Interviewer: The target is an actinomycete DNA-binding protein of the MmcQ/YjbR family, possibly a single domain of it: MIGYEDVREWVLALPGCREVFVGEWGRFTLRVGEKVLVLGHEGEHAVTVKASREEQAMLLERAPEVYSKAPYVGRFGWVLVDLAKADPDELREIVEDAWRGTAPKKLVREHDGTS

The starting binder is a nanobody: QVQLVESGGGLVQAGDSLRLSCAASGRNITYYNMGWFRQAPGKERERVASIYWSDGSTDYADSVKGRFTISRDNAKRTLYLQMNTLKPEDTAVYYCAAGLLSYFRYWGQGTQVTVSS

This is the structural model for those sequences.
């Protein structure tokens, strides 16, 4: 079983990432630069992860008991993840893909070892 | 953790056919999108063909449409690329790749295909 704290650890290990608490939302955000990748809170059993609409559709088909459309931002593809049911390895891949799709291309190339 | 091993490359003549195979192993590999990429000397790696697990759809680079066919056998955990009517321009190292969503994260070491005129 995983929690927000595990997701935070994974994101903060990626280049350019930081955690920012947003008082208006009552939630922590995990970001690359100023762009949000994950929303969550300590002790909660869910996180919201940035994804494209195409990626959202694949996840909802793959495991609808784990993944659902996020409130408000789900129309843009964001996914609500039930952490009690999520596969940790799979979720880590989803989070890393969110980072890869959002971070500056130079940062991604340096991380991936491409010259 | 996913591992990919390509085979089937070699030296052939223009107009020949060749079939590449990619043996895939790992947890839930049948639920990964897969593809073939290639890289010629001095050029950037380019996508050749993709096959998506969710709907079985395929996508091809324009330069290979009608000549190449991607397919997979989930029981054998093997991805194929049937390459027909080969041209010298198809000369490259061909890589098998896999990814859960939009990005291919796992790569094989490649197999050389050389097409002589």
């Amino acid at each position: 079983m995983i929690g927000y704290e595990d997701v935070r650890e994974w994101v903060l290990a990626l280049p350019g990432c930081r955690e920012v608490f947003v008082g208006e939302w009552g939630r922590f955000t995990l970001r690359v630069g100023e762009k949000v990748l994950v929303l969550g809170h300590e002790g909660e059993h869910a996180v919201t992860v940035k994804a494209s609409r195409e990626e959202q559709a694949m996840l909802l088909e793959r495991a609808p008991e784990v993944y659902s459309k996020a409130p408000y931002v789900g129309r843009f593809g964001w996914v609500l993840v039930d952490l009690a049911k999520a596969d940790p390895d799979e979720l880590r891949e989803i989070v890393e893909d969110a980072w890869r799709g959002t971070a500056p291309k130079k940062l991604v190339r340096e991380h991936d070892g491409t010259s | 953790q996913v591992q990919l091993v390509e085979s089937g490359g070699g030296l052939v003549q223009a107009g020949d056919s060749l079939r590449l195979s990619c043996a895939a192993s790992g947890r839930n590999i049948t639920y990964y999108n897969m593809g073939w990429f290639r890289q010629a000397p001095g050029k950037e790696r380019e996508r050749v063909a993709s096959i998506y697990w969710s709907d079985g759809s395929t996508d091809y680079a324009d330069s290979v449409k009608g000549r190449f066919t991607i397919s997979r056998d989930n029981a054998k955990r093997t991805l194929y690329l049937q390459m027909n009517t080969l041209k010298p321009e198809d000369t490259a190292v061909y890589y098998c790749a896999a990814g859960l969503l939009s990005y291919f994260r796992y790569w094989g070491q490649g197999t050389q295909v050389t097409v002589s005129s």

Where do they meet?

Designer: On a mostly helical, acidic surface. Target E55, E90, E93, E96 and D97 lie alongside hydrophobic M58, L59 and I94 and basic R62 and R100. Numbering is sequential along each chain, not antibody-style. All structures and binding outcomes here are computed, not measured. Each mutant is compared with the reference, the best design so far.

Interviewer: Is the Y31N+N33V mutant predicted to bind more strongly?

Designer: Yes, and it becomes the reference. In CDR1, N31 keeps tyrosine's packing and backbone hydrogen bond with target R62, and adds a hydrogen bond to target E90. Position 33 only grazes target M58 either way. The pose shifts: binder R27 gains a salt bridge to target E93 and binder L100 a backbone hydrogen bond to R62, while binder W53 leaves R62 and binder D55 nears target E61. Neither swap can take sole credit.

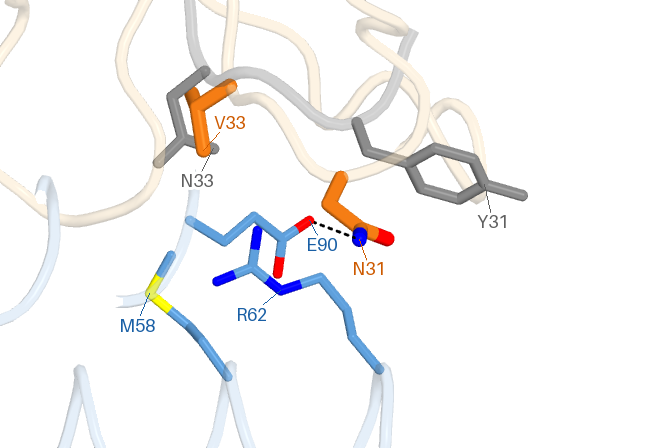
Y31N+N33V beside target M58, R62 and E90, with old side chains gray, new ones orange and target residues blue. These views use one predicted model apiece and draw its polar contacts as dashes; some don't hold up in repeat predictions, and the text doesn't count them.

Interviewer: Up, down or flat after D55G?

Designer: Predicted binding goes up, so it stays. This CDR2 aspartate sits near target E61, and glycine probably relieves their repulsion. G55 makes no lasting contact, but binder W53 now packs against target M58 and E61, and binder Y32 against E93. Binder L100 loses its backbone hydrogen bond.

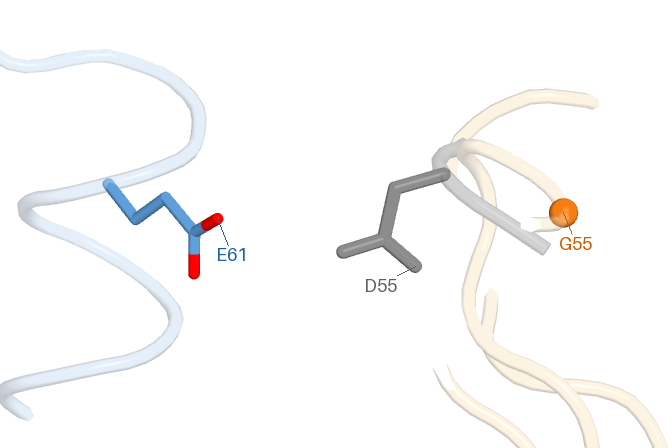
D55G beside target E61.

Interviewer: If R105N were built, would it beat the reference?

Designer: Probably not; it is predicted to fall far short, with no reliable pose. In CDR3, R105 forms salt bridges with target E96 and D97, packs against E93 and hydrogen-bonds to its backbone. Short, neutral asparagine presumably cannot serve this acidic cluster, despite removing a positive charge near target R100.

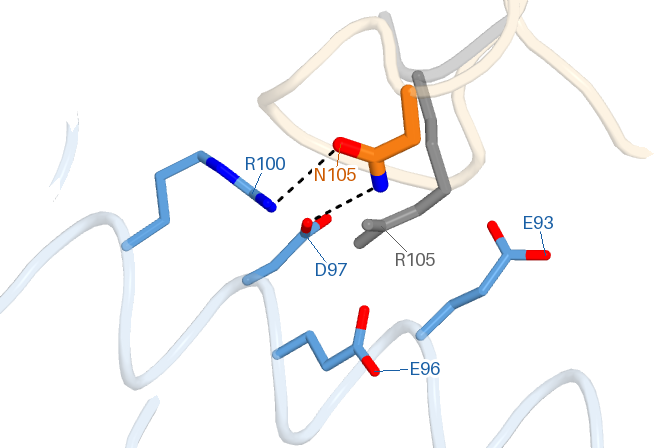
R105N with target E93, E96, D97 and R100.

Interviewer: Is N31T predicted to bind more strongly?

Designer: No, more weakly. Threonine keeps the contacts with target R62 and adds another hydrogen bond there, but loses the one to E90. Asparagine's amide may be better placed to span both.

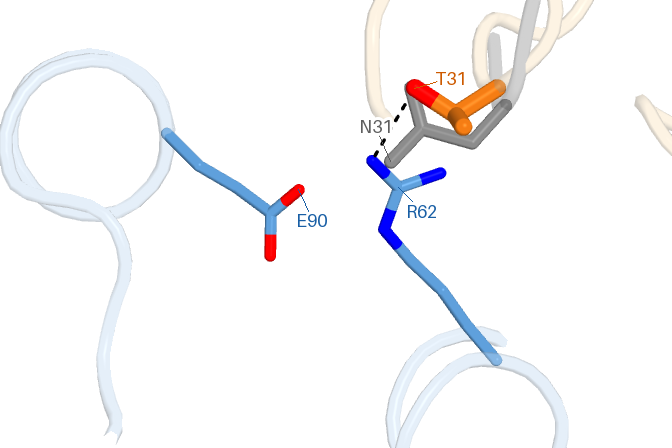
N31T with target R62 and E90.

Interviewer: Which way does binding go after L100F?

Designer: Down, in the prediction. This CDR3 leucine rests against target R62, E90 and I94. Phenylalanine keeps those and reaches L59, so the contacts don't explain the drop. The rigid ring may fit less comfortably.

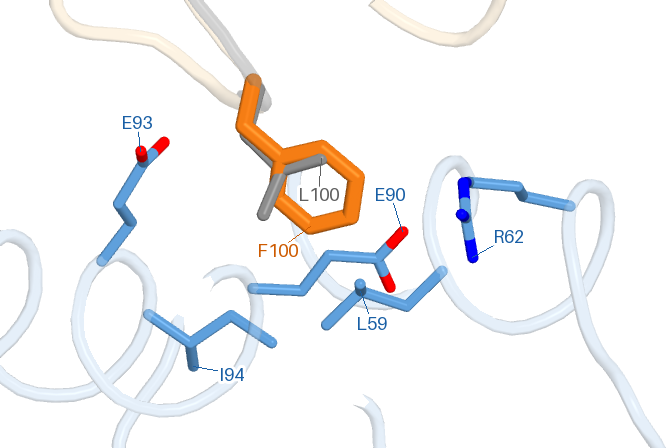
L100F among target L59, R62, E90, E93 and I94.

Interviewer: Would N31D+Y103E outdo the reference?

Designer: It is expected to fall well short, and no convincing pose emerges. Aspartate puts a negative charge where N31 bonds to target E90. Glutamate replaces a CDR3 ring that lies against target R100. Adding acids to an acidic site is a plausible problem, but their effects can't be separated.

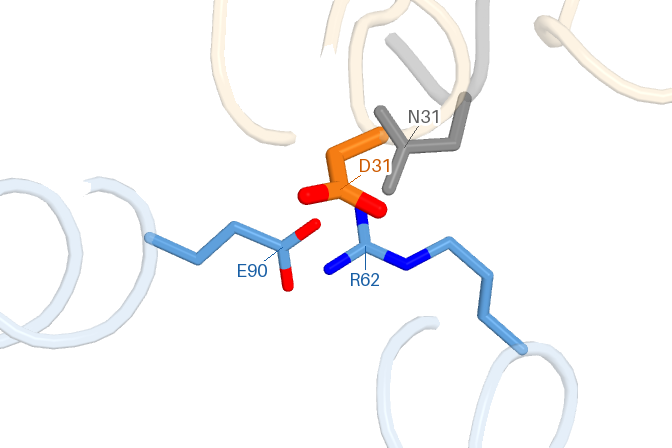
N31D overlaid on the reference pose, with target R62 and E90.

Interviewer: Is N31R+Y32G predicted to bind more tightly?

Designer: No, far more weakly, without a dependable pose. Arginine could pair with target E90 but might repel R62. Glycine removes the tyrosine that packs against and hydrogen-bonds to target E93. Either swap could be responsible.

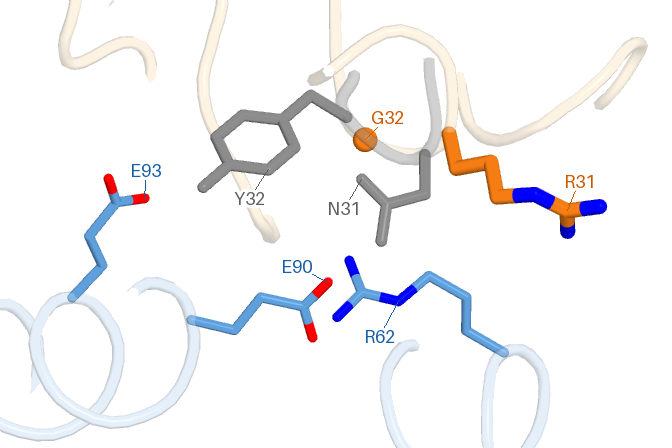
N31R+Y32G overlaid on the reference pose, with target R62, E90 and E93.

Interviewer: Up, down or flat for L100D?

Designer: Predicted binding is sharply down, and the pose is uncertain. Aspartate would put a charge against target I94 and beside E90, likely trading hydrophobic packing for repulsion.

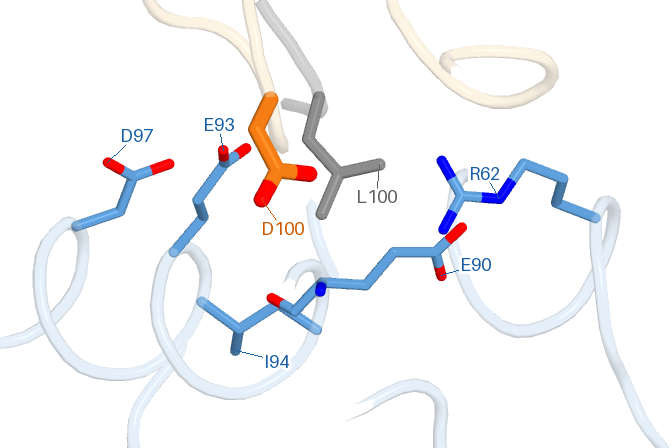
L100D overlaid on the reference pose, with target R62, E90, E93, I94 and D97.

Interviewer: Suppose N31F+Y103R were made. Would it beat the reference?

Designer: By the prediction it would trail badly, with no trustworthy pose. Phenylalanine cannot make N31's side-chain hydrogen bond to target E90, and arginine brings a like charge toward target R100. This pair alone can't show which matters more.

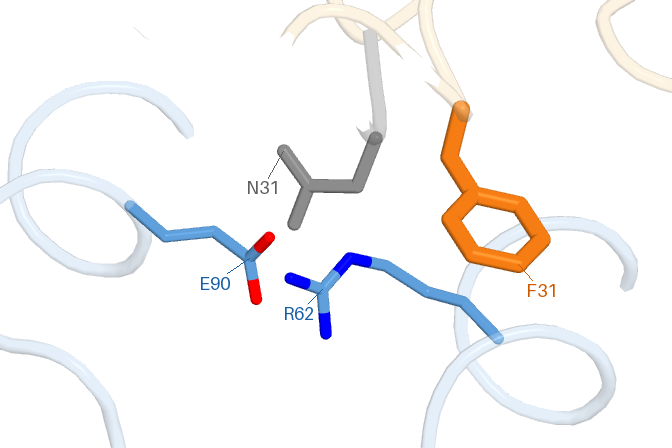
N31F with target R62 and E90.

Interviewer: Is N31F by itself predicted to strengthen binding?

Designer: No, it weakens it greatly. The packing and backbone hydrogen bond with target R62 survive, but the E90 bond goes, and binder W53 comes off target M58. Together with threonine's result, that suggests asparagine's size and polarity both suit this spot.

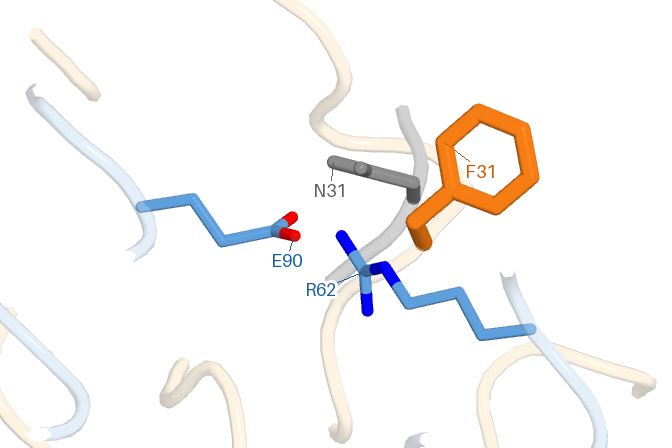
N31F with target R62 and E90.

Interviewer: Does binding rise, fall or hold after F104W?

Designer: It is predicted to rise, making this the reference. Neither ring at this CDR3 position touches the target steadily. Binder R27 even loses contacts with target D89 and E93, and binder N31 its backbone bond to R62. The contacts don't explain the gain; tryptophan might support the loop's shape.

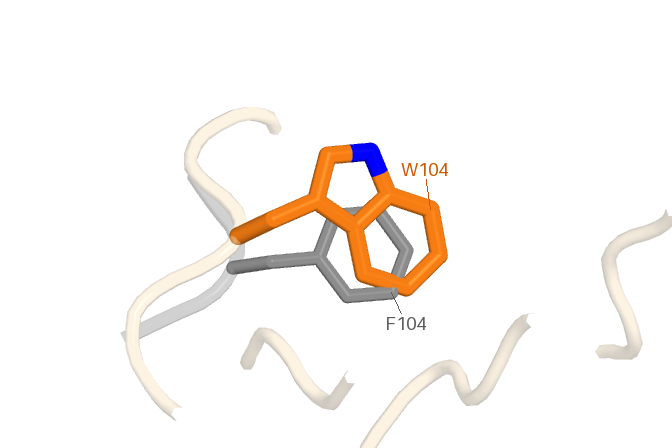
F104W, with no target residue close enough to draw.

Interviewer: Would L101V come out ahead?

Designer: It is expected to finish far behind. This CDR3 leucine packs against target E55, M58, L59 and I94. Valine keeps E55 and L59 and touches D97, but loses M58 and I94, so it is probably too short for the hydrophobic patch. Binder R27 and N31 regain their lost contacts, which doesn't compensate.

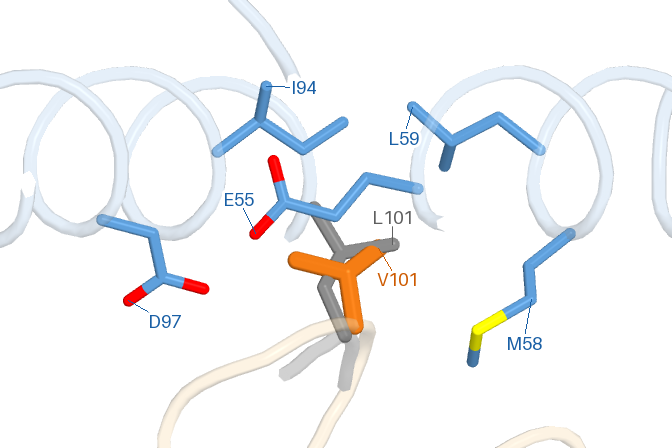
L101V among target E55, M58, L59, I94 and D97.

Interviewer: Is Y52S predicted to bind more strongly?

Designer: Yes, and it joins the reference. The CDR2 tyrosine packs against target M58, whereas serine makes no steady contact, and binder W53 also lets go of M58. Lost packing doesn't account for an improvement, though a smaller residue may ease crowding.

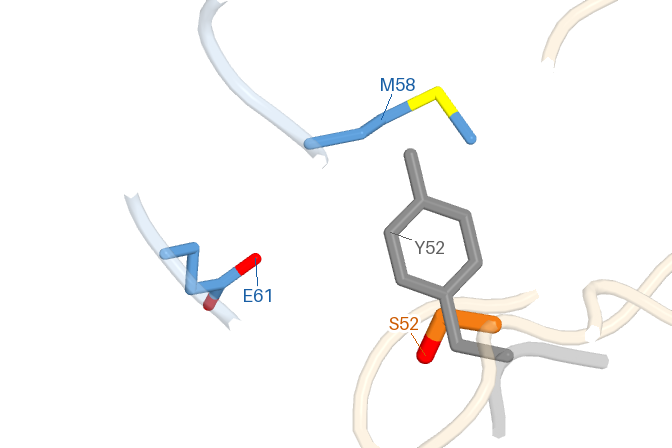
Y52S near target M58 and E61.

Interviewer: Up, down or flat with Y103R alone?

Designer: Far down in the prediction, with no credible pose. Tyrosine offers target R100 an uncharged ring to lie against, whereas arginine probably repels it. A positive charge doesn't suit every part of an acidic site.

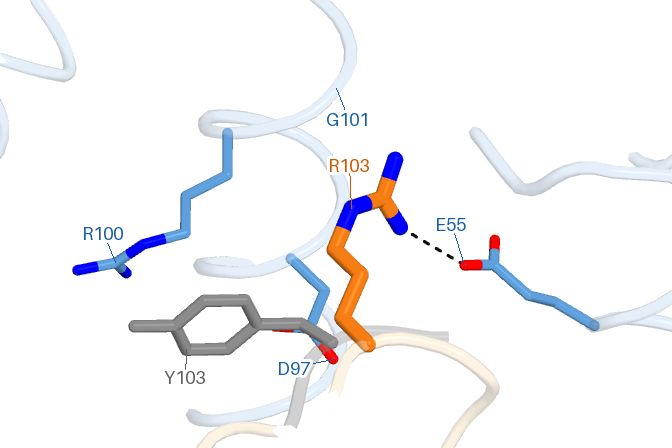
Y103R with target E55, D97, R100 and G101.

Interviewer: If L101D were built, would it beat the reference?

Designer: It is predicted to do far worse, and has no settled pose. Aspartate would bury a charge among target M58, L59 and I94, close to acidic E55. Like valine, it also lacks leucine's reach.

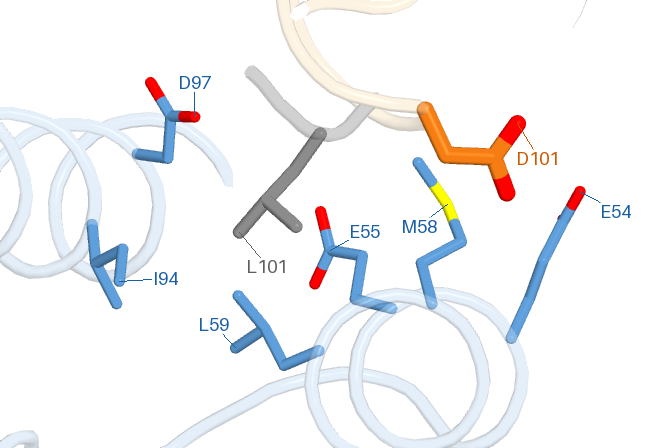
L101D overlaid on the reference pose, with target E54, E55, M58, L59, I94 and D97.

Interviewer: Is L100I predicted to bind more strongly?

Designer: No, it appears comparable, so leucine stays. Isoleucine keeps the packing against target E90 and I94 and adds E93, while binder R105 loses a salt bridge to E93. An aliphatic side chain of this size seems to suffice.

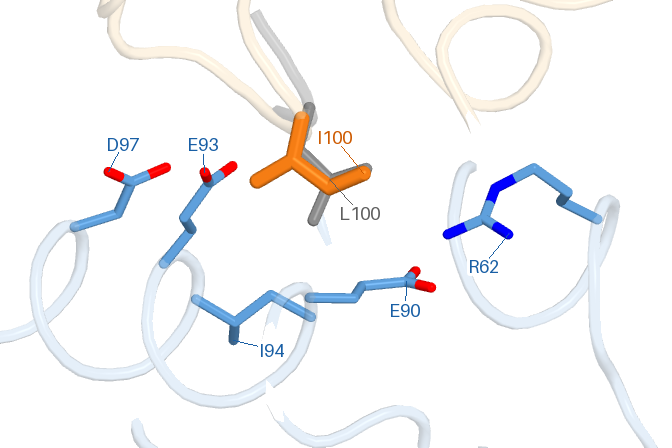
L100I among target R62, E90, E93, I94 and D97.

Interviewer: Which design is best overall?

Designer: The one carrying Y31N+N33V+Y52S+D55G+F104W, predicted to bind far better than the start, with a confidently modelled interface: QVQLVESGGGLVQAGDSLRLSCAASGRNITNYVMGWFRQAPGKERERVASISWSGGSTDYADSVKGRFTISRDNAKRTLYLQMNTLKPEDTAVYYCAAGLLSYWRYWGQGTQVTVSS

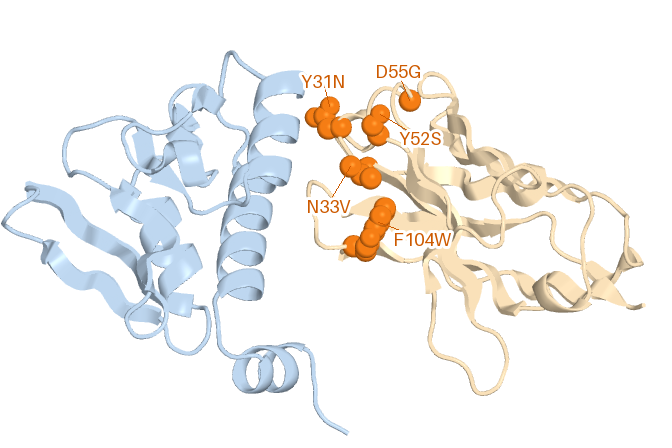
The final complex, with the target pale blue, the binder pale orange and changed side chains as orange spheres.

Interviewer: What does this target want from a binder?

Designer: The predictions favor an interface centered on CDR3: leucine at 101 against target M58, L59 and I94, leucine or isoleucine at 100 against E90 and I94, tyrosine at 103 against R100, and arginine at 105 for E93, E96 and D97.

Around that core, binder Y32 and Y106 hydrogen-bond to target E93, S102 bonds to E55, and R27 pairs with D87 and D89, though none is tested alone. Asparagine is favored at 31, although only its packing against target R62 remains evident in the final model. Serine at 52, glycine at 55 and tryptophan at 104 are favored without steady contacts of their own.

The predictions argue against acids at binder positions 55, 100 and 101, phenylalanine at 31 or 100, a shorter side chain at 101, arginine at 103, and giving up the arginine at 105.